# Reshaping a nanobody against a phosphoribosyltransferase domain

The surface this nanobody covers has a loop rich in proline and cysteine on one side, a small hydrophobic patch in the middle, and scattered acidic side chains on the other side. It belongs to a phosphoribosyltransferase domain-containing protein from Acidobacteriota. A structure prediction model supplies every structure and outcome here, and nothing has been measured.

Target sequence: MLPASLLLRLAAIRGSLLLCRGCLGPVAGGSEAGLCARCWGGLQALPEGRCPRCALVHAEEACPEATAWALGDALWDYHGGRPPLGALLLPGIKQGEAGWRRALLGRLARAPLPDWALDVDRVAAAPSALPRRLLRGFDLGAEAARVLAGRIGRPYEPLLAKRWFSGRQASRTESERRRLPRKAIVLRRGAVPGGAILLVDDVWTTGTTLLRCAQALQEGGADEVRVLTLFRAL

Starting nanobody: QVQLQESGGGLVQPGGSLRLSCAASGDISNAYAEGWYRQSPGKQRELVATISSTGYINHVYSVKGRFTISRENAKNAWYLQMNSLKPEDTGVYYCHAIIKGQGSSWGQGTQVTVSS

Folding the sequences together gives this model.
Amino acid sequence: MLPASLLLRLAAIRGSLLLCRGCLGPVAGGSEAGLCARCWGGLQALPEGRCPRCALVHAEEACPEATAWALGDALWDYHGGRPPLGALLLPGIKQGEAGWRRALLGRLARAPLPDWALDVDRVAAAPSALPRRLLRGFDLGAEAARVLAGRIGRPYEPLLAKRWFSGRQASRTESERRRLPRKAIVLRRGAVPGGAILLVDDVWTTGTTLLRCAQALQEGGADEVRVLTLFRAL
Amino acid sequence: QVQLQESGGGLVQPGGSLRLSCAASGDISNAYAEGWYRQSPGKQRELVATISSTGYINHVYSVKGRFTISRENAKNAWYLQMNSLKPEDTGVYYCHAIIKGQGSSWGQGTQVTVSS
């Protein structure tokens, strides 16, 4: 049986030298949800001078994304920090890291927002890629949309759903898998989108999902769609 | 409330040109963005081109190299120069602005018809 003083010293060494779950370095001066302050510093804003449609820095005439909106942005760089914090957080949250989810949403509640995001009629979320029966009772995109709706004083509305991903998806060729069908994202039954809608998602990669969402909202009667995501990936 | 009015639509042969104009009834200097949308027969309204308040210009790929959006701040106006027109460019063209404090504002639309 180990002496209590040795166990306390091992716990203190582990506590004071607890490895950050992000960088694997020692935790110095505090942590939140097992991540050190340096790793949380990876929650970095995108560069100033970025395109107000696609949130990337590019030449004026060469927007790399097909978009259906005049205004789109993201709060944070997906690759911010070393290691990249967005690339750590998002998969972990989707695998059940409730502490990371709570910490990220708390930071969203106080993050600076573009002025034009305040001037919408309602907030909607892009639907989760997972089928409903596989969700663990949460959807980060929907939770982020609810936080933002509360911040801006506008209703959150669950306007969108994904069509079933059946065995058809499993049998698709590689080229077919790269192309999301235009009809894969639909309005929820009884949804009546209208006015200016802030479309929210957790990460903006190619923008294909966001484009399909915006098109579905516009087909359903939305006057305009603006996009705001938590992270932008290059 | 700032109101928008399009002009310059019409009938044109394939390969021809048109210049659309949007006039705002008041000061547009506080707009977040100005743009052009179009609605083809049997389809939903789609984005064509935008200018942001910071001067970023974007065109959708189907019109890149053929259409050019421009802005004339002194006149509270912006334009869509449409060259090398194709039958698939046929539709109603709407000007659009997102105006701080007002929100989205839309014009009434102007018909563009490209047919031989």

Numbering runs sequentially along each chain, without an antibody scheme. At the start, the binder's CDR2 lies against the target's loop around Pro52, its Tyr32 in CDR1 meets the target's Asp115 and Trp116, and CDR3 reaches the target's Leu71, Asp115 and Glu224. Each mutant is built on, and compared with, the best design so far, called the incumbent. Swaps are always in the binder.

## 1. Positions 56, 58, 98 and 102

Tyr56 to His, Asn58 to Asp, Ile98 to Leu and Gln102 to Glu make a far poorer predicted binder. In the incumbent, Tyr56 covers the target's Arg50, Cys51, Pro52 and His58, while Asn58 rests on the target's Arg53 and Cys63. The model cannot place the mutant reliably, and the blame cannot be divided among the swaps.

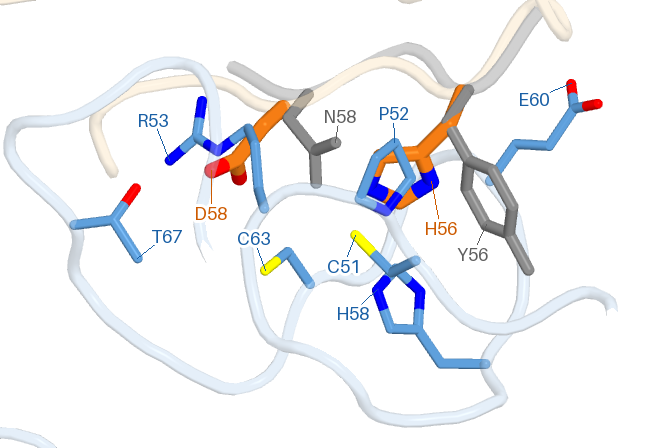
Tyr56 to His and Asn58 to Asp, overlaid on the incumbent's pose near the target's Pro52, Arg53 and His58, with old side chains gray, new ones orange and target residues blue. Each close-up shows one of several predicted models, with close polar atoms joined by dashes; the text counts only contacts that most of the models share.

## 2. Position 33

Ala33 to Ser is predicted to weaken binding sharply. Alanine only grazes the target's Leu71, yet the serine mutant has no dependable pose. A hydroxyl may be costly to bury beside a hydrophobic side chain.

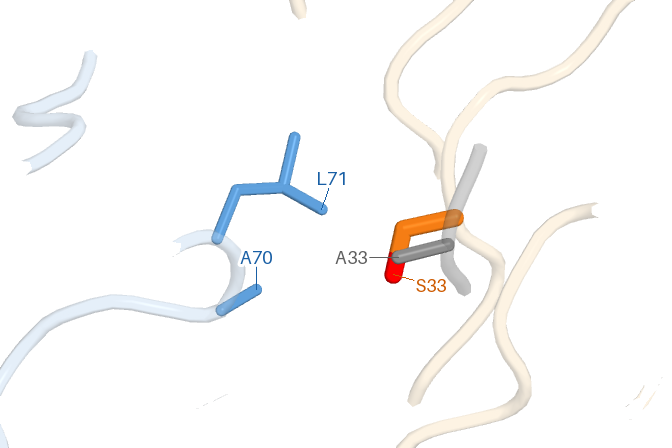
Ala33 to Ser beside the target's Ala70 and Leu71.

## 3. Positions 58 and 103

With Asn58 to Arg and Gly103 to Asn, predicted affinity falls steeply, and the docking becomes uncertain. Arginine would bring positive charge toward the target's Arg53, while asparagine adds bulk where glycine skims the target's Asp119 and Arg226. Either could be responsible.

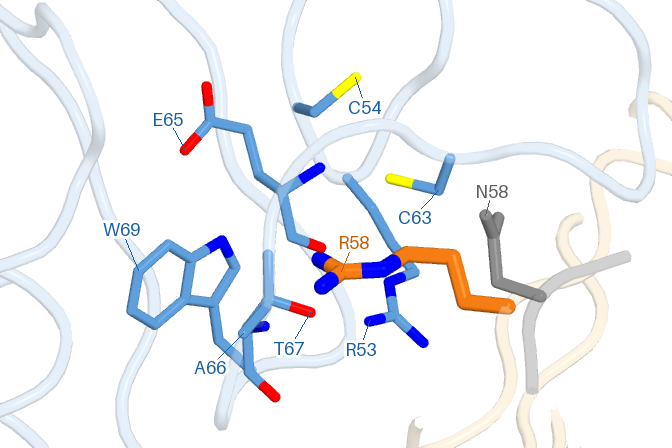
Asn58 to Arg, overlaid on the incumbent's pose near the target's Arg53 and Cys63.

## 4. Position 104

Ser104 to Pro leaves predicted affinity about level, so the incumbent stays. Serine's hydrogen bond to the target's Glu224 gives way to proline packing against Ala196, Asp223 and Glu224. The new packing may make up for the lost bond.

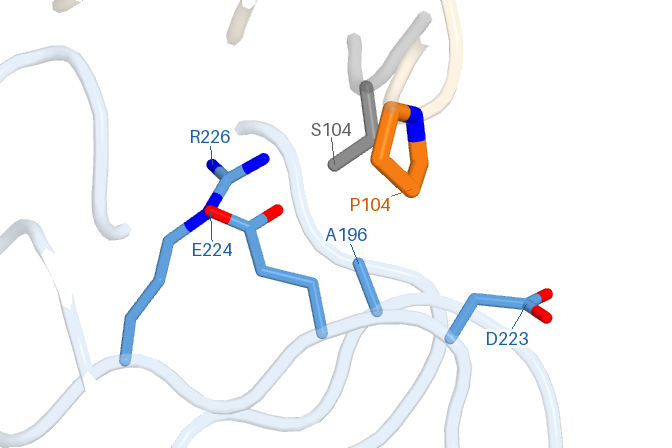
Ser104 to Pro among the target's Ala196, Asp223 and Glu224.

## 5. Positions 52, 55, 101 and 104

Ser52 to Arg, Gly55 to Asn, Gly101 to His and Ser104 to His come out far behind in the prediction. No trustworthy pose emerges. Every swap enlarges a small residue, including the serines touching the target's Pro52 and Glu224, so crowding is plausible but cannot be traced to one site.

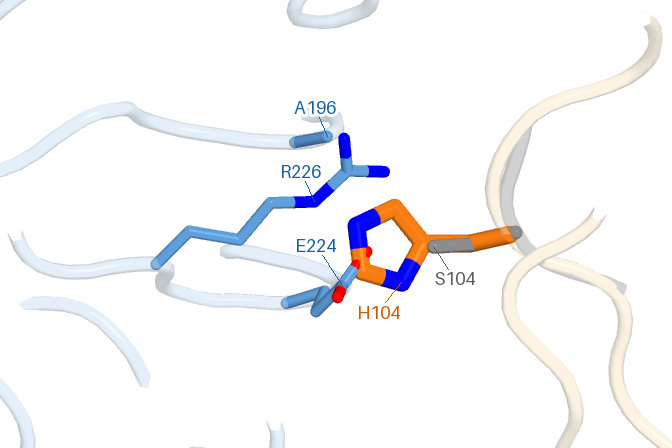
Ser104 to His, overlaid on the incumbent's pose near the target's Glu224 and Arg226.

## 6. Position 104

Ser104 to Glu alone is much less likely to bind, by the model, which finds no convincing placement. Since proline is tolerated, losing serine's hydroxyl is probably not the trouble. A likelier cause is a negative charge facing the target's Glu224 and Asp223.

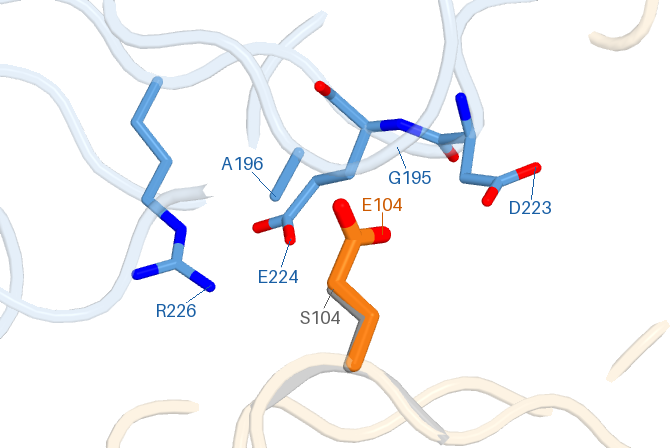
Ser104 to Glu, overlaid on the incumbent's pose near the target's Asp223 and Glu224.

## 7. Positions 52, 96, 99 and 101

Predicted affinity drops heavily with Ser52 to Asn, His96 to Asp, Ile99 to Val and Gly101 to Asp. The pose is unresolved. His96 normally lies against the target's Glu224 and Gly101 near its Asp119, so both new aspartates may meet repulsion, though neither is isolated here.

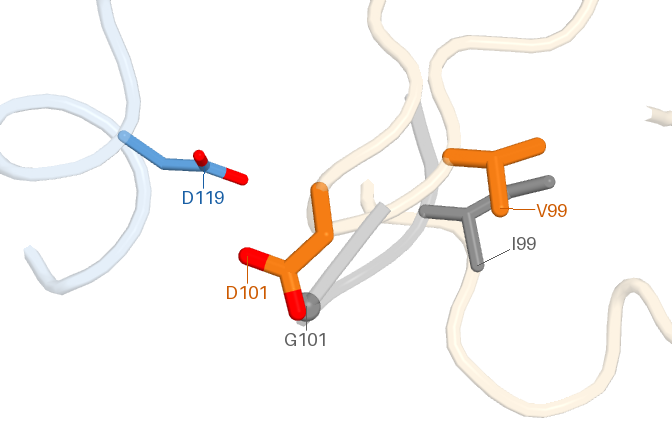
Gly101 to Asp and Ile99 to Val near the target's Asp119.

## 8. Position 33

Ala33 to Val gives a better predicted binder and becomes the incumbent. Where alanine hardly reaches the target's Leu71, valine packs against both Ala70 and Leu71. Taken with the serine result, this suggests a spot that rewards a little more hydrophobic bulk.

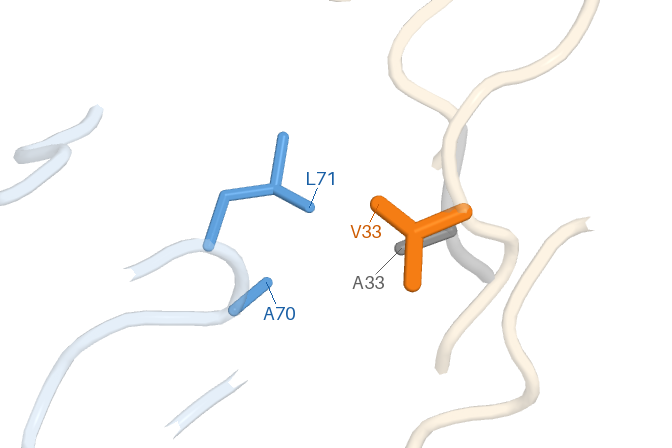
Ala33 to Val against the target's Ala70 and Leu71.

## 9. Positions 56, 57, 58 and 104

Tyr56 to Gly, Ile57 to Leu, Asn58 to Val and Ser104 to Pro are together predicted to weaken binding. Val58 spreads over the target's Cys51, Pro52, Arg53 and Cys63, but Gly56 keeps none of tyrosine's packing. The hydrogen bond from position 104 to the target's Glu224 goes too, as does packing between the binder's Gln44 and the target's Glu219. These losses may outweigh the gain.

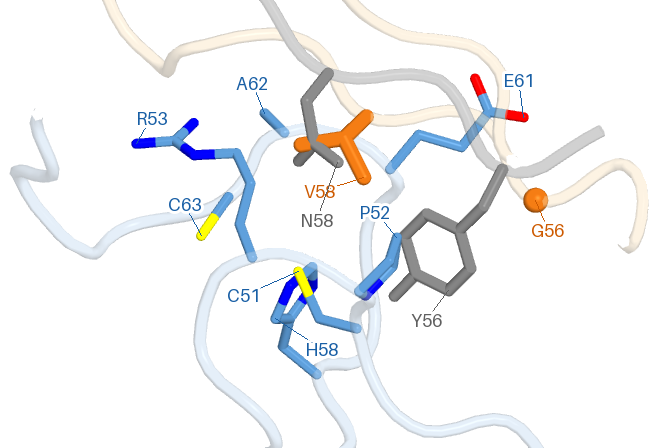
Asn58 to Val and Tyr56 to Gly near the target's Cys51, Pro52, Arg53 and His58.

## 10. Positions 56 and 59

Tyr56 to Gln with His59 to Val comes out ahead in the prediction, and both swaps carry forward. Gln56 keeps only the contact with the target's Pro52. Val59, however, turns histidine's glancing contacts into backbone hydrogen bonds with the target's Arg53 and Glu61, plus packing on Glu61 and Ala62. The binder's Trp106 also gains a hydrogen bond to the backbone of the target's Asp223. The new bonds may compensate for the missing ring, although neither swap is tested alone.

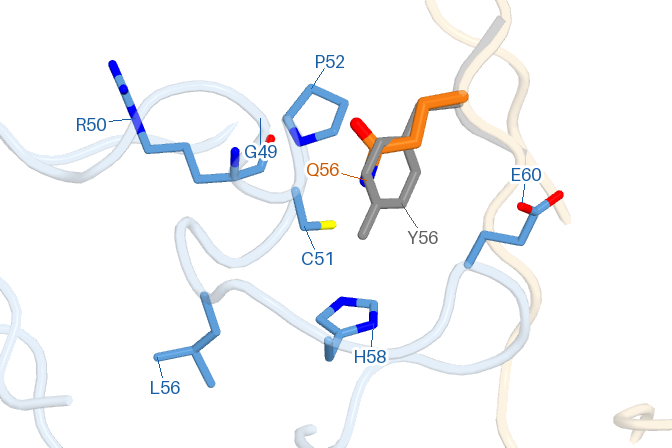
Tyr56 to Gln beside the target's Pro52 and His58.

## 11. Positions 32, 56, 57 and 98

Predicted affinity rises with Tyr32 to Asn, Gln56 to Phe, Ile57 to Arg and Ile98 to Asn, making this the new incumbent. Phe56 restores a ring across the target's Gly49 to Pro52 and His58. Where isoleucine only brushes the target's Glu60 and Glu61, Arg57 forms salt bridges with both and a backbone hydrogen bond with Glu60.

Asn32 gives up the target's Leu71 and Asp119 but hydrogen-bonds to Asp115 and stays on Trp116. Asn98 keeps the target's Leu71 and loses Glu224. The pose shifts, moving the binder's Leu47 from the target's Arg53 onto Ala68 and Trp69, and breaking the hydrogen bonds from binder Gln44 to target Glu219 and binder Val59 to target Arg53. Aromatic packing and complementary charge are attractive explanations, but the swaps share the credit.

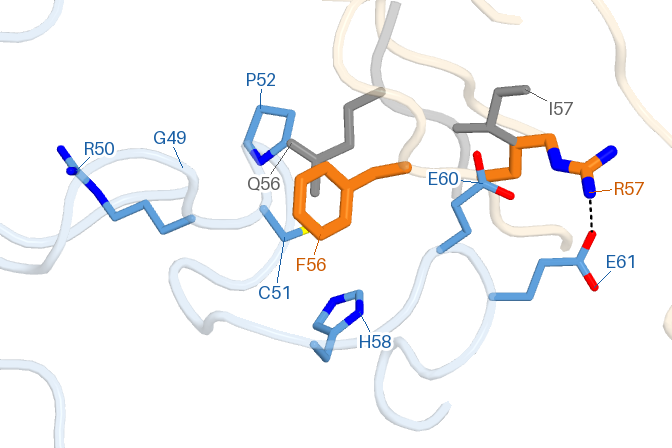
Gln56 to Phe and Ile57 to Arg with the target's Pro52, His58, Glu60 and Glu61.

## 12. Positions 32, 33, 56 and 98

Asn32 to Tyr, Val33 to Glu, Phe56 to Tyr and Asn98 to Ile yield a much poorer predicted binder. It docks elsewhere, with Tyr56 on the target's Arg189 and Gly190, and Glu33 paired with the target's Arg122 but close to its Glu157. Three swaps restore starting residues, so suspicion falls on Glu33, whose charge would suit the Ala70 and Leu71 patch badly. That remains an inference.

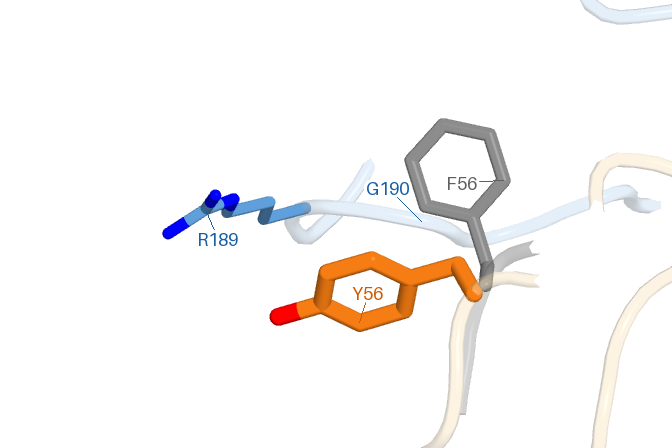
Phe56 to Tyr near the target's Arg189 and Gly190, with the incumbent overlaid on the new pose.

## 13. Positions 55 and 103

Gly55 to Arg and Gly103 to Ser are predicted to weaken binding greatly. Neither new side chain makes much contact. Nearby, the binder's Phe56 loses the target's Gly49, Asn58 loses its hydrogen bond to the target's Arg53, and Arg57's backbone bond moves from the target's Glu60 to Glu61. The glycines may permit favorable loop shapes, but the contacts do not fully explain so large a drop.

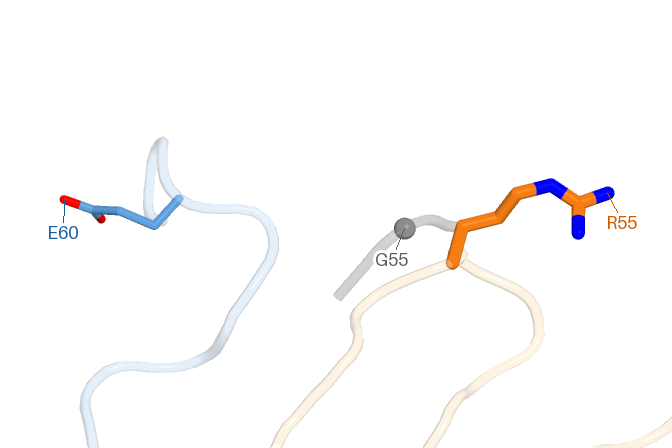
Gly55 to Arg near the target's Glu60.

## 14. Position 101

Gly101 to Asp, on its own, falls far behind in the prediction. Glycine sits just within reach of the target's Asp115, and the mutant has no reliable pose. Repulsion is plausible, as is lost backbone freedom, which would also fit the earlier histidine mutant.

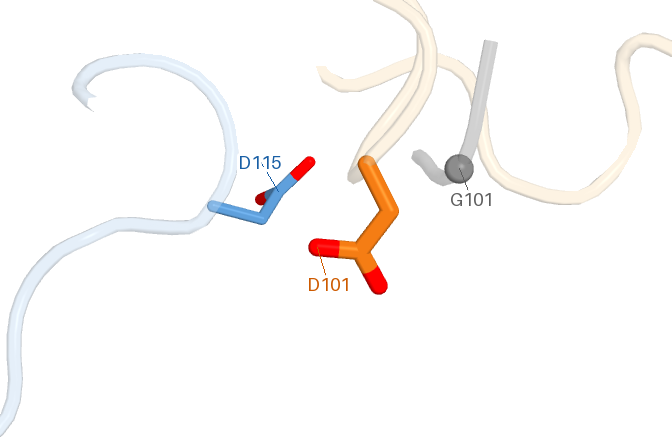
Gly101 to Asp, overlaid on the incumbent's pose near the target's Asp115.

## 15. Position 58

Asn58 to Asp makes the nanobody far less likely to bind, by the model. Asparagine hydrogen-bonds to the target's Arg53 and packs against Arg53 and Cys63. Aspartate might seem a natural partner for arginine, yet no credible pose forms. The site may need a neutral amide, or may bury a charge poorly.

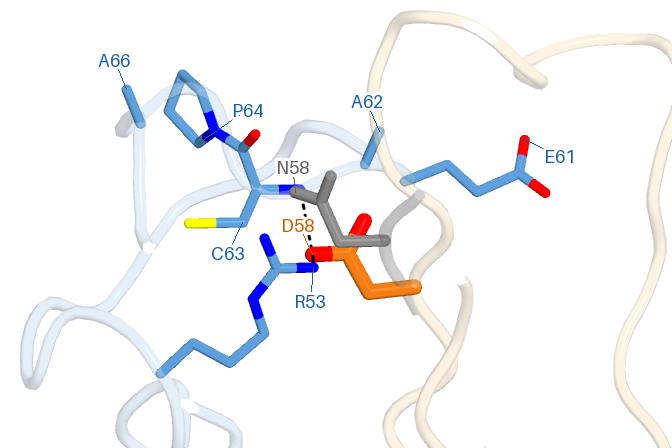
Asn58 to Asp, overlaid on the incumbent's pose near the target's Arg53 and Cys63.

## What the predictions favor

Mutant 11 is the overall best, a far better predicted binder than the start, with a confidently modelled interface. It differs from the start by Asn32, Val33, Phe56, Arg57, Val59 and Asn98.

Final nanobody: QVQLQESGGGLVQPGGSLRLSCAASGDISNANVEGWYRQSPGKQRELVATISSTGFRNVVYSVKGRFTISRENAKNAWYLQMNSLKPEDTGVYYCHANIKGQGSSWGQGTQVTVSS

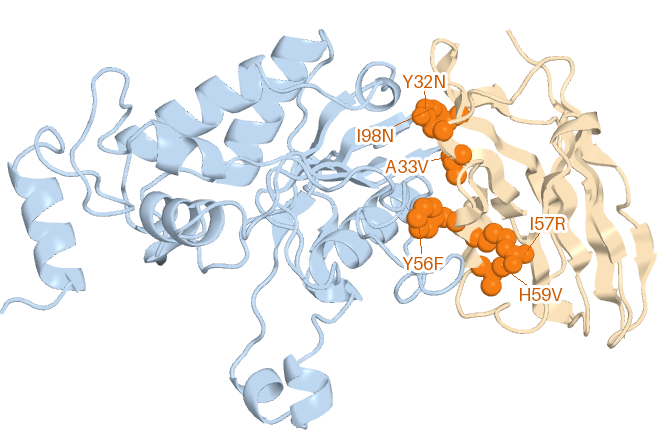
The final complex, with the target pale blue, the binder pale orange and side chains that differ from the start as orange spheres.

The predictions favor a compact hydrophobic residue at binder position 33, against the target's Ala70 and Leu71, and this is the only gain isolated by a single swap. In CDR2, they favor the combination of a ring at 56 over the target's Pro52 loop, a positive charge at 57 for its Glu60 and Glu61, and asparagine at 58 against its Arg53. The ring is dispensable in one mutant that also introduces Val59.

On the acidic side, the favored design uses hydrogen-bonding residues, with the binder's Asn32 meeting the target's Asp115, and its His96 and Ser104 meeting the target's Glu224. Proline is also tolerated at 104.

The predictions argue against acidic side chains at binder positions 58, 101 and 104, and against serine at 33. Glycines 55 and 103 also look worth keeping, though they are only ever changed alongside other residues.